Scientist: The target is a flavin reductase from Micromonospora, or possibly one domain of it: MSSGPVEHVASRPTWRCRACGTAWPCSPAKLRLLAEYRENLPNLMVYLVTLREEAAEQLAGLGGSEPPTDLHRRFTDWVPARPR

The starting nanobody, numbered sequentially like the target, is: EVQLVESGGGLVQPGGSLRLSCAASGFTLSRYFMAWFRQAPGKEREGVSGIFSRSGSTYYADSVKGRFTISSDNAKNTVYLQMNSLRPEDTAVYYCARRDLGSGISPSFEEGFYWGKGTLVTVSS

Structure prediction before any mutation:
């Protein structure tokens, strides 16, 4: 019986979603973030940029055979210029 | 003790320029993501620009892109925000902030920054 939290948050240092196992931010996390910051997308952008920089350092620190290459697209480029 | 001291605010006419400084002490600025936020009267604080000196990454909000430039001087442990082509809607208290990525577990947005005291910029004819 699993009753632990099923929240779409990132695991460190791998940056996979704890709930669905895909690369964070997953689609549910993106929807939550857009809803939470709909009145203040510049704050969301600063937050995501800080997470992108953290993830870049942590993913590189895993001794990976490839440095992460699409972190801009993954973390920030999905944010619309205006709320929907 | 960690301190962020903003300076350089003032009254300026539309189209004018100001340079804000954020002098940091008690930590090595280049090891942290540093950001500028602003808060106009009656509004929520909003992100303006950010810089991470180790990676060279910068960020600008769309409303200031092309007009504002963030930079750092690691020898002086200081972050700057050059603000050109200022508009009345840029009027706000500007805050320097340090991102505390290593200070705790998944803090809320506001708890994840160490905030300076702010410097007032007024753009008015």
């Amino acid at each position: 019986m699993s009753s632990g939290p099923v929240e779409h948050v990132a695991s460190r240092p791998t940056w996979r979603c704890r709930a669905c196992g895909t690369a964070w931010p997953c689609s549910p996390a993106k929807l939550r973030l857009l809803a939470e910051y709909r009145e203040n997308l510049p704050n969301l952008m600063v937050y995501l940029v800080t997470l992108r920089e953290e993830a870049a350092e942590q993913l590189a620190g895993l001794g990976g055979s490839e440095p992460p290459t699409d972190l801009h697209r993954r973390f920030t480029d999905w944010v619309p210029a205006r709320p929907r | 003790e960690v301190q962020l001291v903003e300076s350089g605010g003032g009254l300026v006419q539309p189209g004018g320029s100001l340079r804000l400084s954020c002098a940091a002490s008690g930590f090595t600025l280049s090891r942290y993501f540093m950001a500028w936020f602003r808060q106009a009267p009656g509004k929520e604080r909003e992100g303006v620009s950010g810089i991470f000196s180790r990676s060279g990454s910068t960020y600008y909000a769309d409303s200031v892109k092309g007009r504002f430039t963030i930079s750092s001087d690691n020898a002086k442990n200081t972050v700057y925000l050059q603000m050109n082509s200022l508009r009345p809607e840029d009027t706000a208290v500007y805050y320097c902030a340090r991102r505390d990525l290593g200070s705790g577990i998944s803090p809320s947005f506001e708890e994840g920054f160490y905030w300076g005291k702010g410097t007032l910029v007024t753009v008015s004819s």

Colleague: Every structure and binding effect here is a model's prediction, untested by any assay.

Scientist: Binder Phe109, in CDR3, rests against target Asn43 and Tyr47. Is p.Phe109Tyr likely to gain or lose affinity?

Colleague: It is predicted to lose affinity. No reliable pose emerges; perhaps the added hydroxyl is hard to bury against this helix.

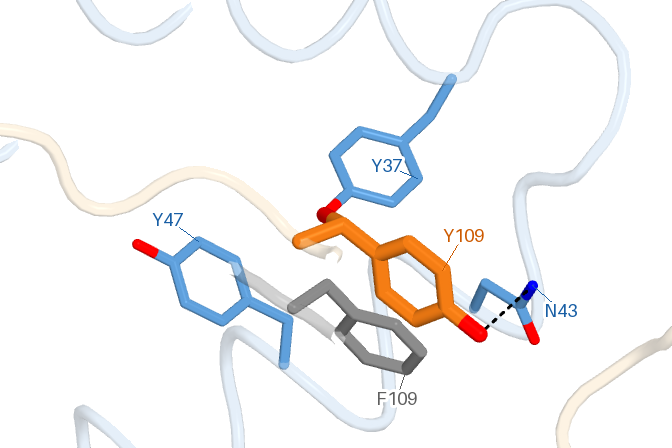
The p.Phe109Tyr edit near target Tyr37, Asn43 and Tyr47, with the old side chain gray, the new orange and target residues blue. Only one of the repeated predictions is pictured each time, with dashes for its possible hydrogen bonds; only those that persist from model to model count as bonds in the text.

Scientist: Binder Tyr59, in CDR2, covers target Met45, Val46 and Val49, and Leu101, in CDR3, meets target Glu54. Is p.Tyr59Asn/p.Leu101Ile stronger or weaker than the parent sequence?

Colleague: Far weaker, as modelled, with an uncertain pose. Small, polar asparagine probably covers that hydrophobic patch poorly, though either edit could be responsible.

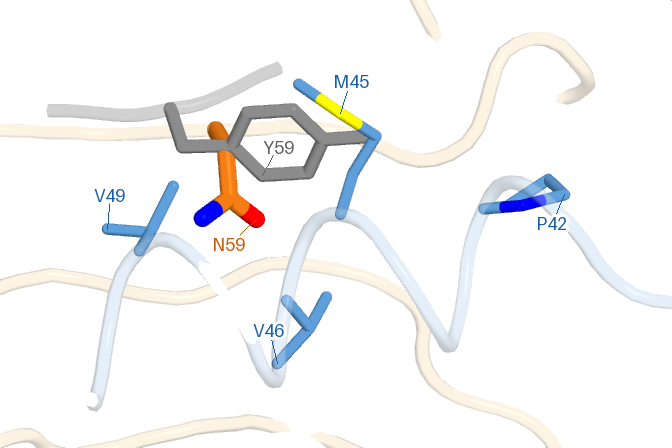
The p.Tyr59Asn edit near target Met45, Val46 and Val49.

Scientist: Binder Phe113, in CDR3, grazes target Val46 and Thr50. Is p.Phe113Gln a gain or a loss?

Colleague: Seemingly a wash in predicted binding. Glutamine makes no lasting contact, suggesting the ring contributes little here. We keep phenylalanine.

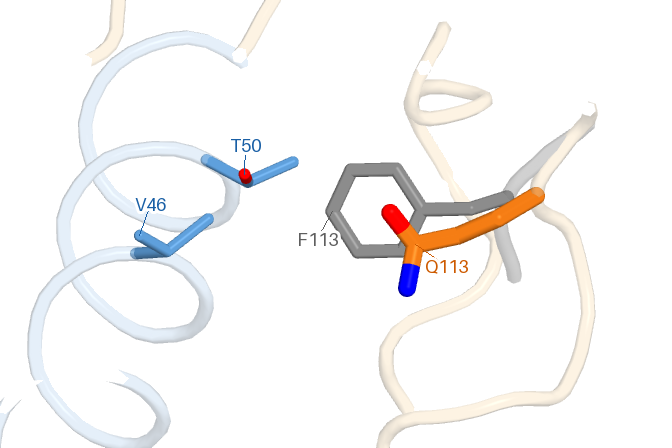
The p.Phe113Gln edit near target Val46 and Thr50.

Scientist: Binder Phe52, in CDR2, lies against target Glu53 and Glu57; Ile105, in CDR3, has no stable contact. Does p.Phe52Tyr/p.Ile105Met bind worse?

Colleague: No, it is predicted to bind better, and becomes the parent sequence. Tyrosine keeps those contacts and hydrogen-bonds to Glu57, while the longer, flexible methionine reaches target Val9, Trp24 and Tyr47. Either or both could help.

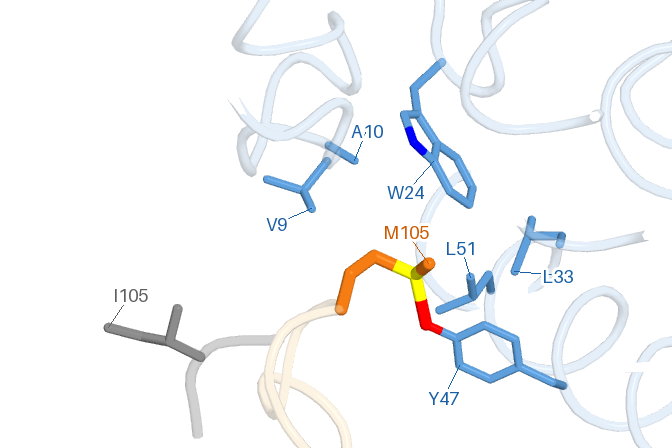
The p.Ile105Met edit near target Val9, Trp24 and Tyr47, with the old binder overlaid on the new pose.

Scientist: Binder Gly104, in CDR3, brushes target Arg12 and Tyr47. What does p.Gly104Asp do to affinity?

Colleague: Predicted affinity holds, so glycine stays. Aspartate forms a salt bridge with Arg12, but binder Met105 loses target Val9, which may cancel the benefit.

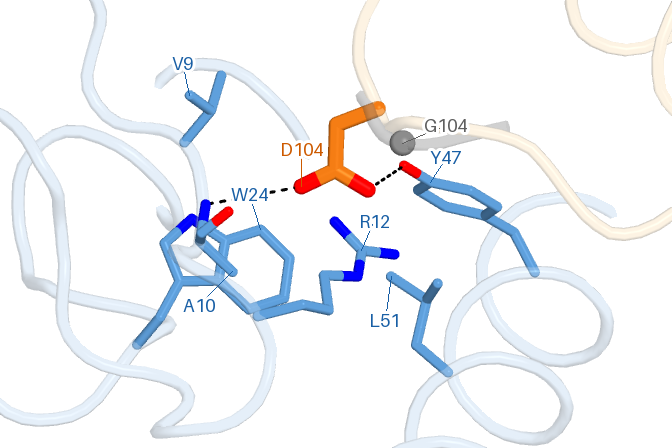
The p.Gly104Asp edit near target Val9, Arg12 and Tyr47.

Scientist: In CDR2, Tyr52 contacts both those target glutamates, and Ser55 hydrogen-bonds to Glu53. Is p.Tyr52Arg/p.Ser55Ala stronger or weaker?

Colleague: Much weaker, by prediction. Arginine pairs with Glu53, but its position loses the bond to Glu57, and alanine only skims Glu53. One salt bridge apparently cannot replace the ring and both hydrogen bonds.

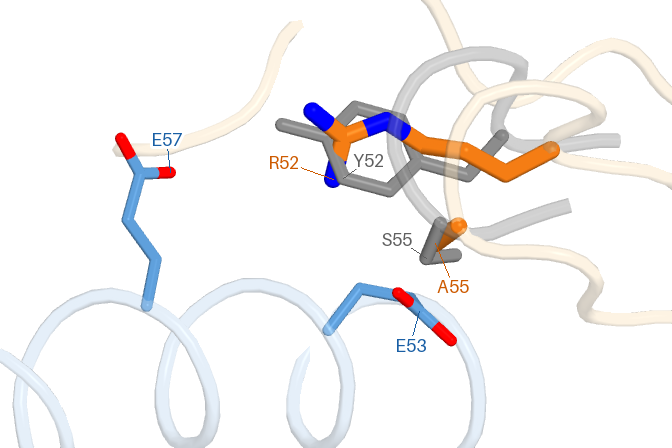
The p.Tyr52Arg/p.Ser55Ala edits near target Glu53 and Glu57.

Scientist: Binder Arg99, in CDR3, leans on target Tyr47 and Thr50, hydrogen-bonding to the latter. Is p.Arg99Tyr a gain or a loss?

Colleague: A predicted loss. Tyrosine touches only Thr50, without the hydrogen bond, and binder Met105 leaves target Val9. A rigid ring may fit less well than arginine's flexible chain.

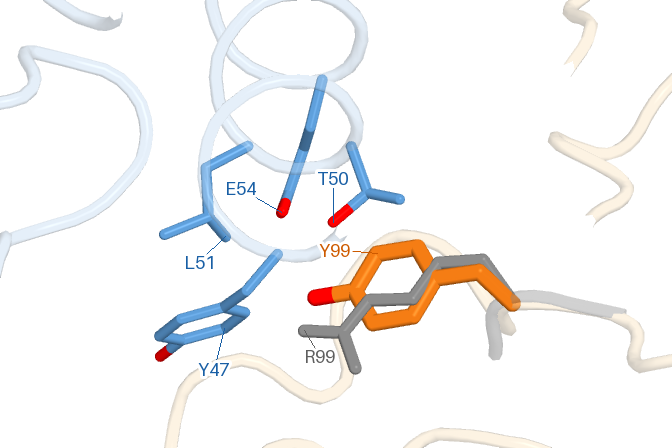
The p.Arg99Tyr edit near target Tyr47 and Thr50.

Scientist: Back to binder Tyr59, on target Met45, Val46 and Val49. Does p.Tyr59Phe bind worse?

Colleague: No, modelled binding improves, and the edit carries forward. Phenylalanine covers the same patch, which presumably prefers a wholly nonpolar ring. Elsewhere, binder Leu101 gains target Thr50 and Glu53, and binder Phe109 gains target Val46, while binder Phe33 loses Glu53.

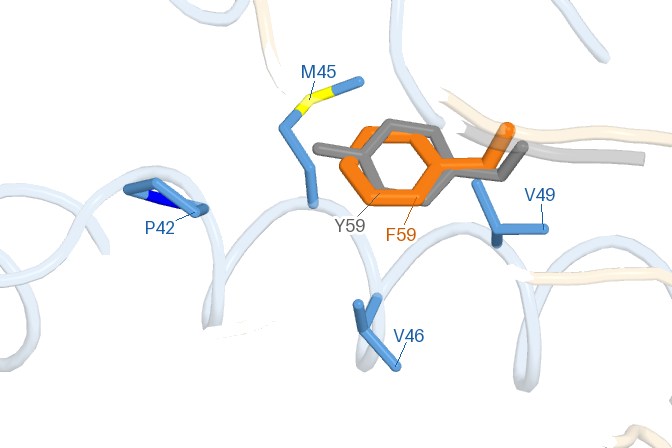
The p.Tyr59Phe edit near target Met45, Val46 and Val49.

Scientist: Binder Phe59 holds that patch, and Phe109 now contacts target Tyr37, Asn43, Val46 and Tyr47. Should p.Phe59Leu/p.Phe109Asn gain or lose affinity?

Colleague: It is expected to lose a great deal, and has no dependable pose. Removing both rings probably sacrifices too much nonpolar contact, though their shares are unknown.

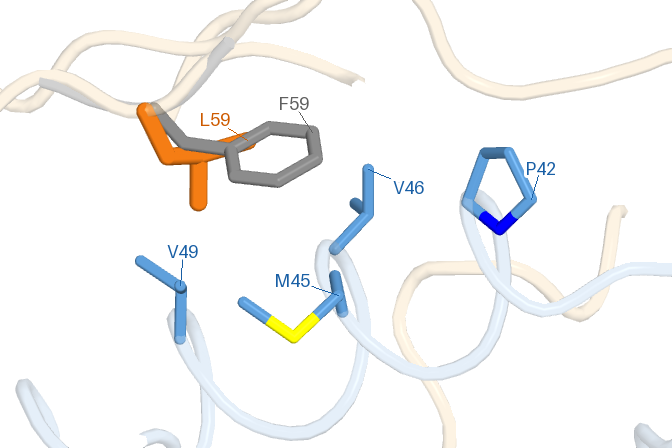
The p.Phe59Leu edit near target Met45, Val46 and Val49, with the mutant overlaid on the parent sequence's pose.

Scientist: Binder Tyr52 hydrogen-bonds to target Glu57, and Arg54, also in CDR2, forms a salt bridge with it. Is p.Tyr52Arg/p.Arg54Trp stronger or weaker?

Colleague: Far weaker in the prediction, with no trustworthy pose. Both partners of Glu57 are replaced, and moving the positive charge along the loop apparently does not compensate.

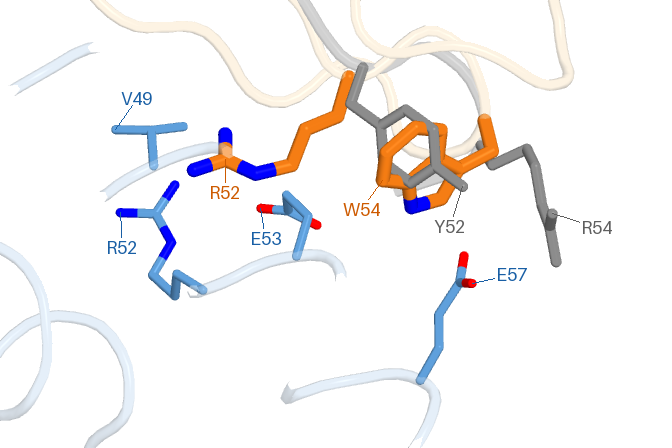
The p.Tyr52Arg/p.Arg54Trp edits near target Glu53 and Glu57, with the mutant overlaid on the parent sequence's pose.

Scientist: Binder Ser57, in CDR2, hydrogen-bonds to target Glu53. Is p.Ser57Trp a gain or a loss?

Colleague: A large predicted loss, leaving the pose unresolved. Tryptophan may simply be too bulky for the space beside Glu53.

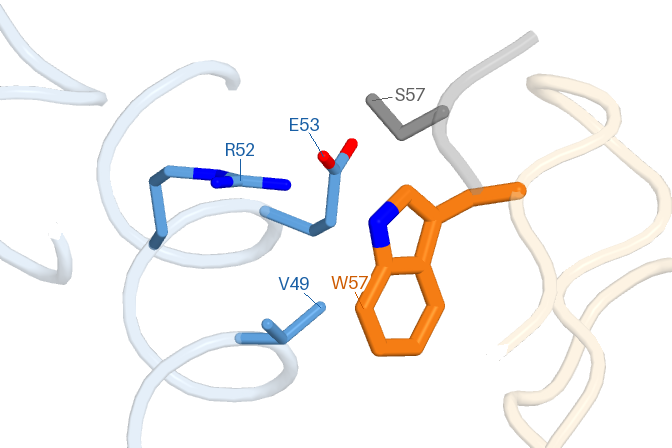
The p.Ser57Trp edit near target Val49, Arg52 and Glu53.

Scientist: Binder Tyr52 sits against target Glu53 and bonds to Glu57. Does the reversion p.Tyr52Phe bind worse?

Colleague: Yes, it is computed to bind worse. Phenylalanine loses Glu57 and scarcely reaches Glu53. This isolates the hydroxyl, which seems to anchor the ring and probably contributed to the earlier double mutant's gain.

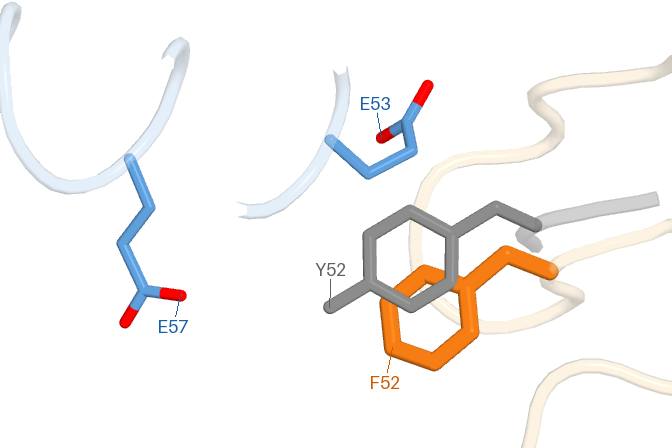
The p.Tyr52Phe edit near target Glu53 and Glu57.

Scientist: Binder Phe113 now rests on target Val46. What happens to affinity with p.Phe113Tyr?

Colleague: Predicted affinity drops sharply. Tyrosine still meets Val46, and binder Ser106 and Pro107 gain backbone hydrogen bonds to target Tyr47 and Tyr37, respectively. However, binder Glu44, Leu101 and Phe109 lose target Asn40, Glu53 and Val46, respectively. CDR3 may shift, but the contacts don't explain so large a drop.

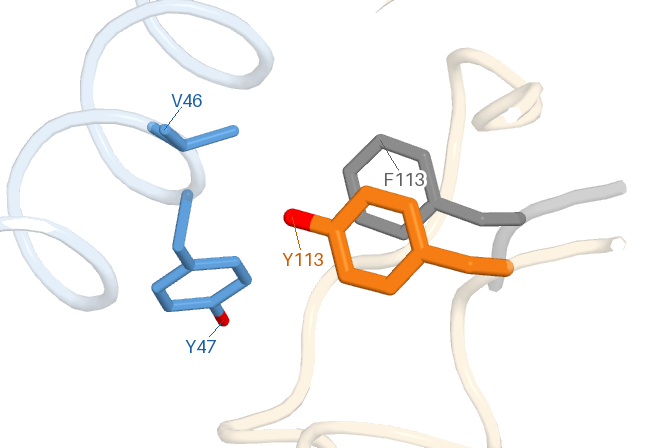
The p.Phe113Tyr edit near target Val46 and Tyr47.

Scientist: Again binder Ser57, with its hydrogen bond to target Glu53. Is p.Ser57Ala stronger or weaker?

Colleague: Stronger, as modelled, and it joins the parent sequence. Alanine nestles against Glu53 without the bond. Small size seems to matter more than polarity here, perhaps because binder Ser55 already bonds to that glutamate.

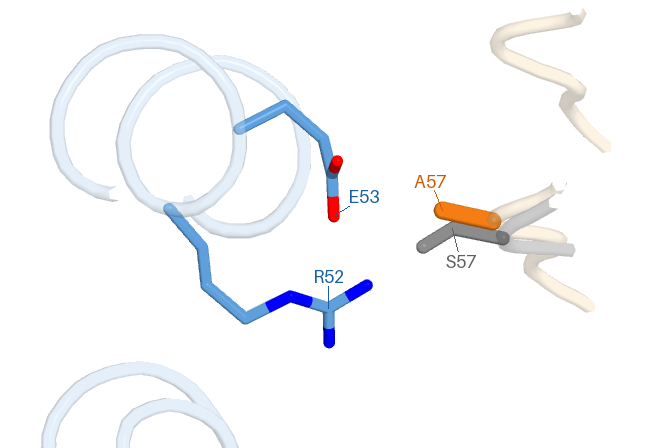
The p.Ser57Ala edit near target Arg52 and Glu53.

Scientist: Binder Phe109 spans target Tyr37, Asn43, Val46 and Tyr47. Is p.Phe109Gln a gain or a loss?

Colleague: A heavy predicted loss. Glutamine retains only Tyr37, and binder Leu101 loses target Thr50 and Glu53. Together with the tyrosine result, this suggests the site needs a ring without polar groups.

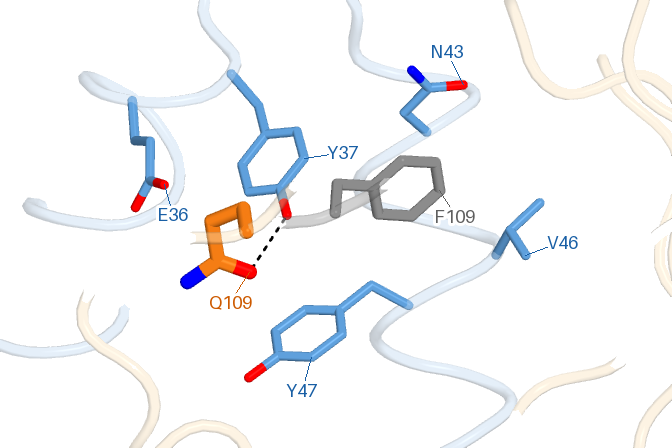
The p.Phe109Gln edit near target Tyr37, Asn43, Val46 and Tyr47.

Scientist: Binder Ser55 bonds to target Glu53, and Arg99 now touches just target Thr50. Does p.Ser55Gly/p.Arg99Leu bind worse?

Colleague: Yes, far worse by prediction, with no settled pose. Glycine removes a hydroxyl and may loosen CDR2, while leucine lacks arginine's reach and charge. Their effects cannot be separated.

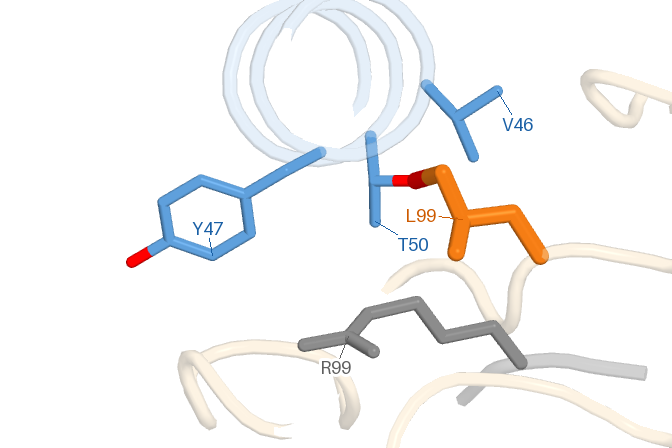
The p.Arg99Leu edit near target Val46, Tyr47 and Thr50.

Scientist: Binder Thr58, in CDR2, has no persistent target contact, while Arg99 meets target Thr50. Is p.Thr58Asn/p.Arg99Tyr likely to gain or lose affinity?

Colleague: It is predicted to lose substantially. Asparagine stays off the target and tyrosine keeps Thr50, so the contacts offer no explanation. The tyrosine was unfavorable alone earlier, but asparagine may also contribute.

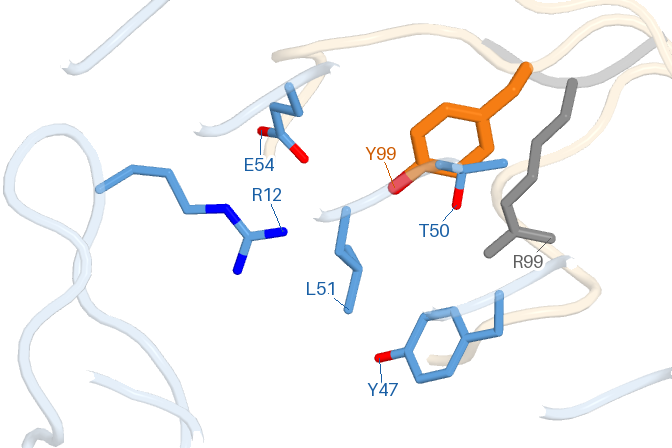
The p.Arg99Tyr edit near target Tyr47, Thr50 and Glu54.

Scientist: Which design comes out best overall?

Colleague: The one carrying p.Phe52Tyr/p.Ser57Ala/p.Tyr59Phe/p.Ile105Met, predicted to bind far better than the start, with a confidently modelled interface: EVQLVESGGGLVQPGGSLRLSCAASGFTLSRYFMAWFRQAPGKEREGVSGIYSRSGATFYADSVKGRFTISSDNAKNTVYLQMNSLRPEDTAVYYCARRDLGSGMSPSFEEGFYWGKGTLVTVSS

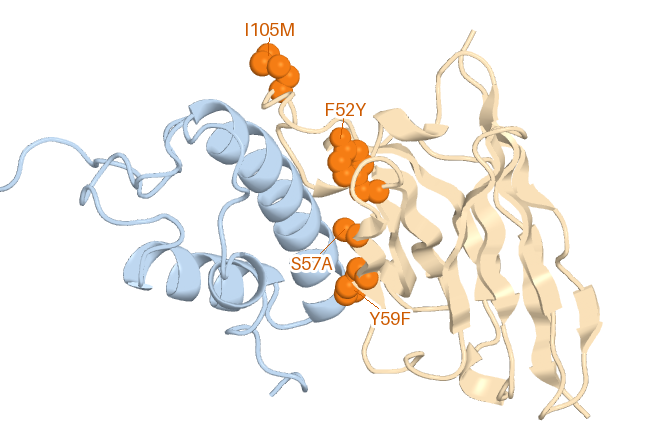
The final complex, with the target pale blue, the binder pale orange and the side chains changed from the start as orange spheres.

Scientist: What does this target want from a binder?

Colleague: The predictions favor nonpolar rings on the hydrophobic part of its helical face: binder Phe59 on target Met45, Val46 and Val49, and binder Phe109 among target Tyr37, Asn43, Val46 and Tyr47. Binder Phe33, Phe37, Arg99, Leu101 and Phe113 fill out the contact, and the framework backbone hydrogen-bonds to target Asn40 and Asn43. Binder Met105 has no steady contact in the final model, so its value is uncertain.

At the acidic end, they favor well-placed hydrogen-bond donors: binder Tyr52 and Arg54 for target Glu57, and binder Ser55 for target Glu53, with a small alanine at binder position 57.

They disfavor bulk at binder position 57, a hydroxyl on the rings at 59, 109 or 113, a polar side chain at 109, and tyrosine at 99. A new salt bridge alone is no assurance of better predicted binding.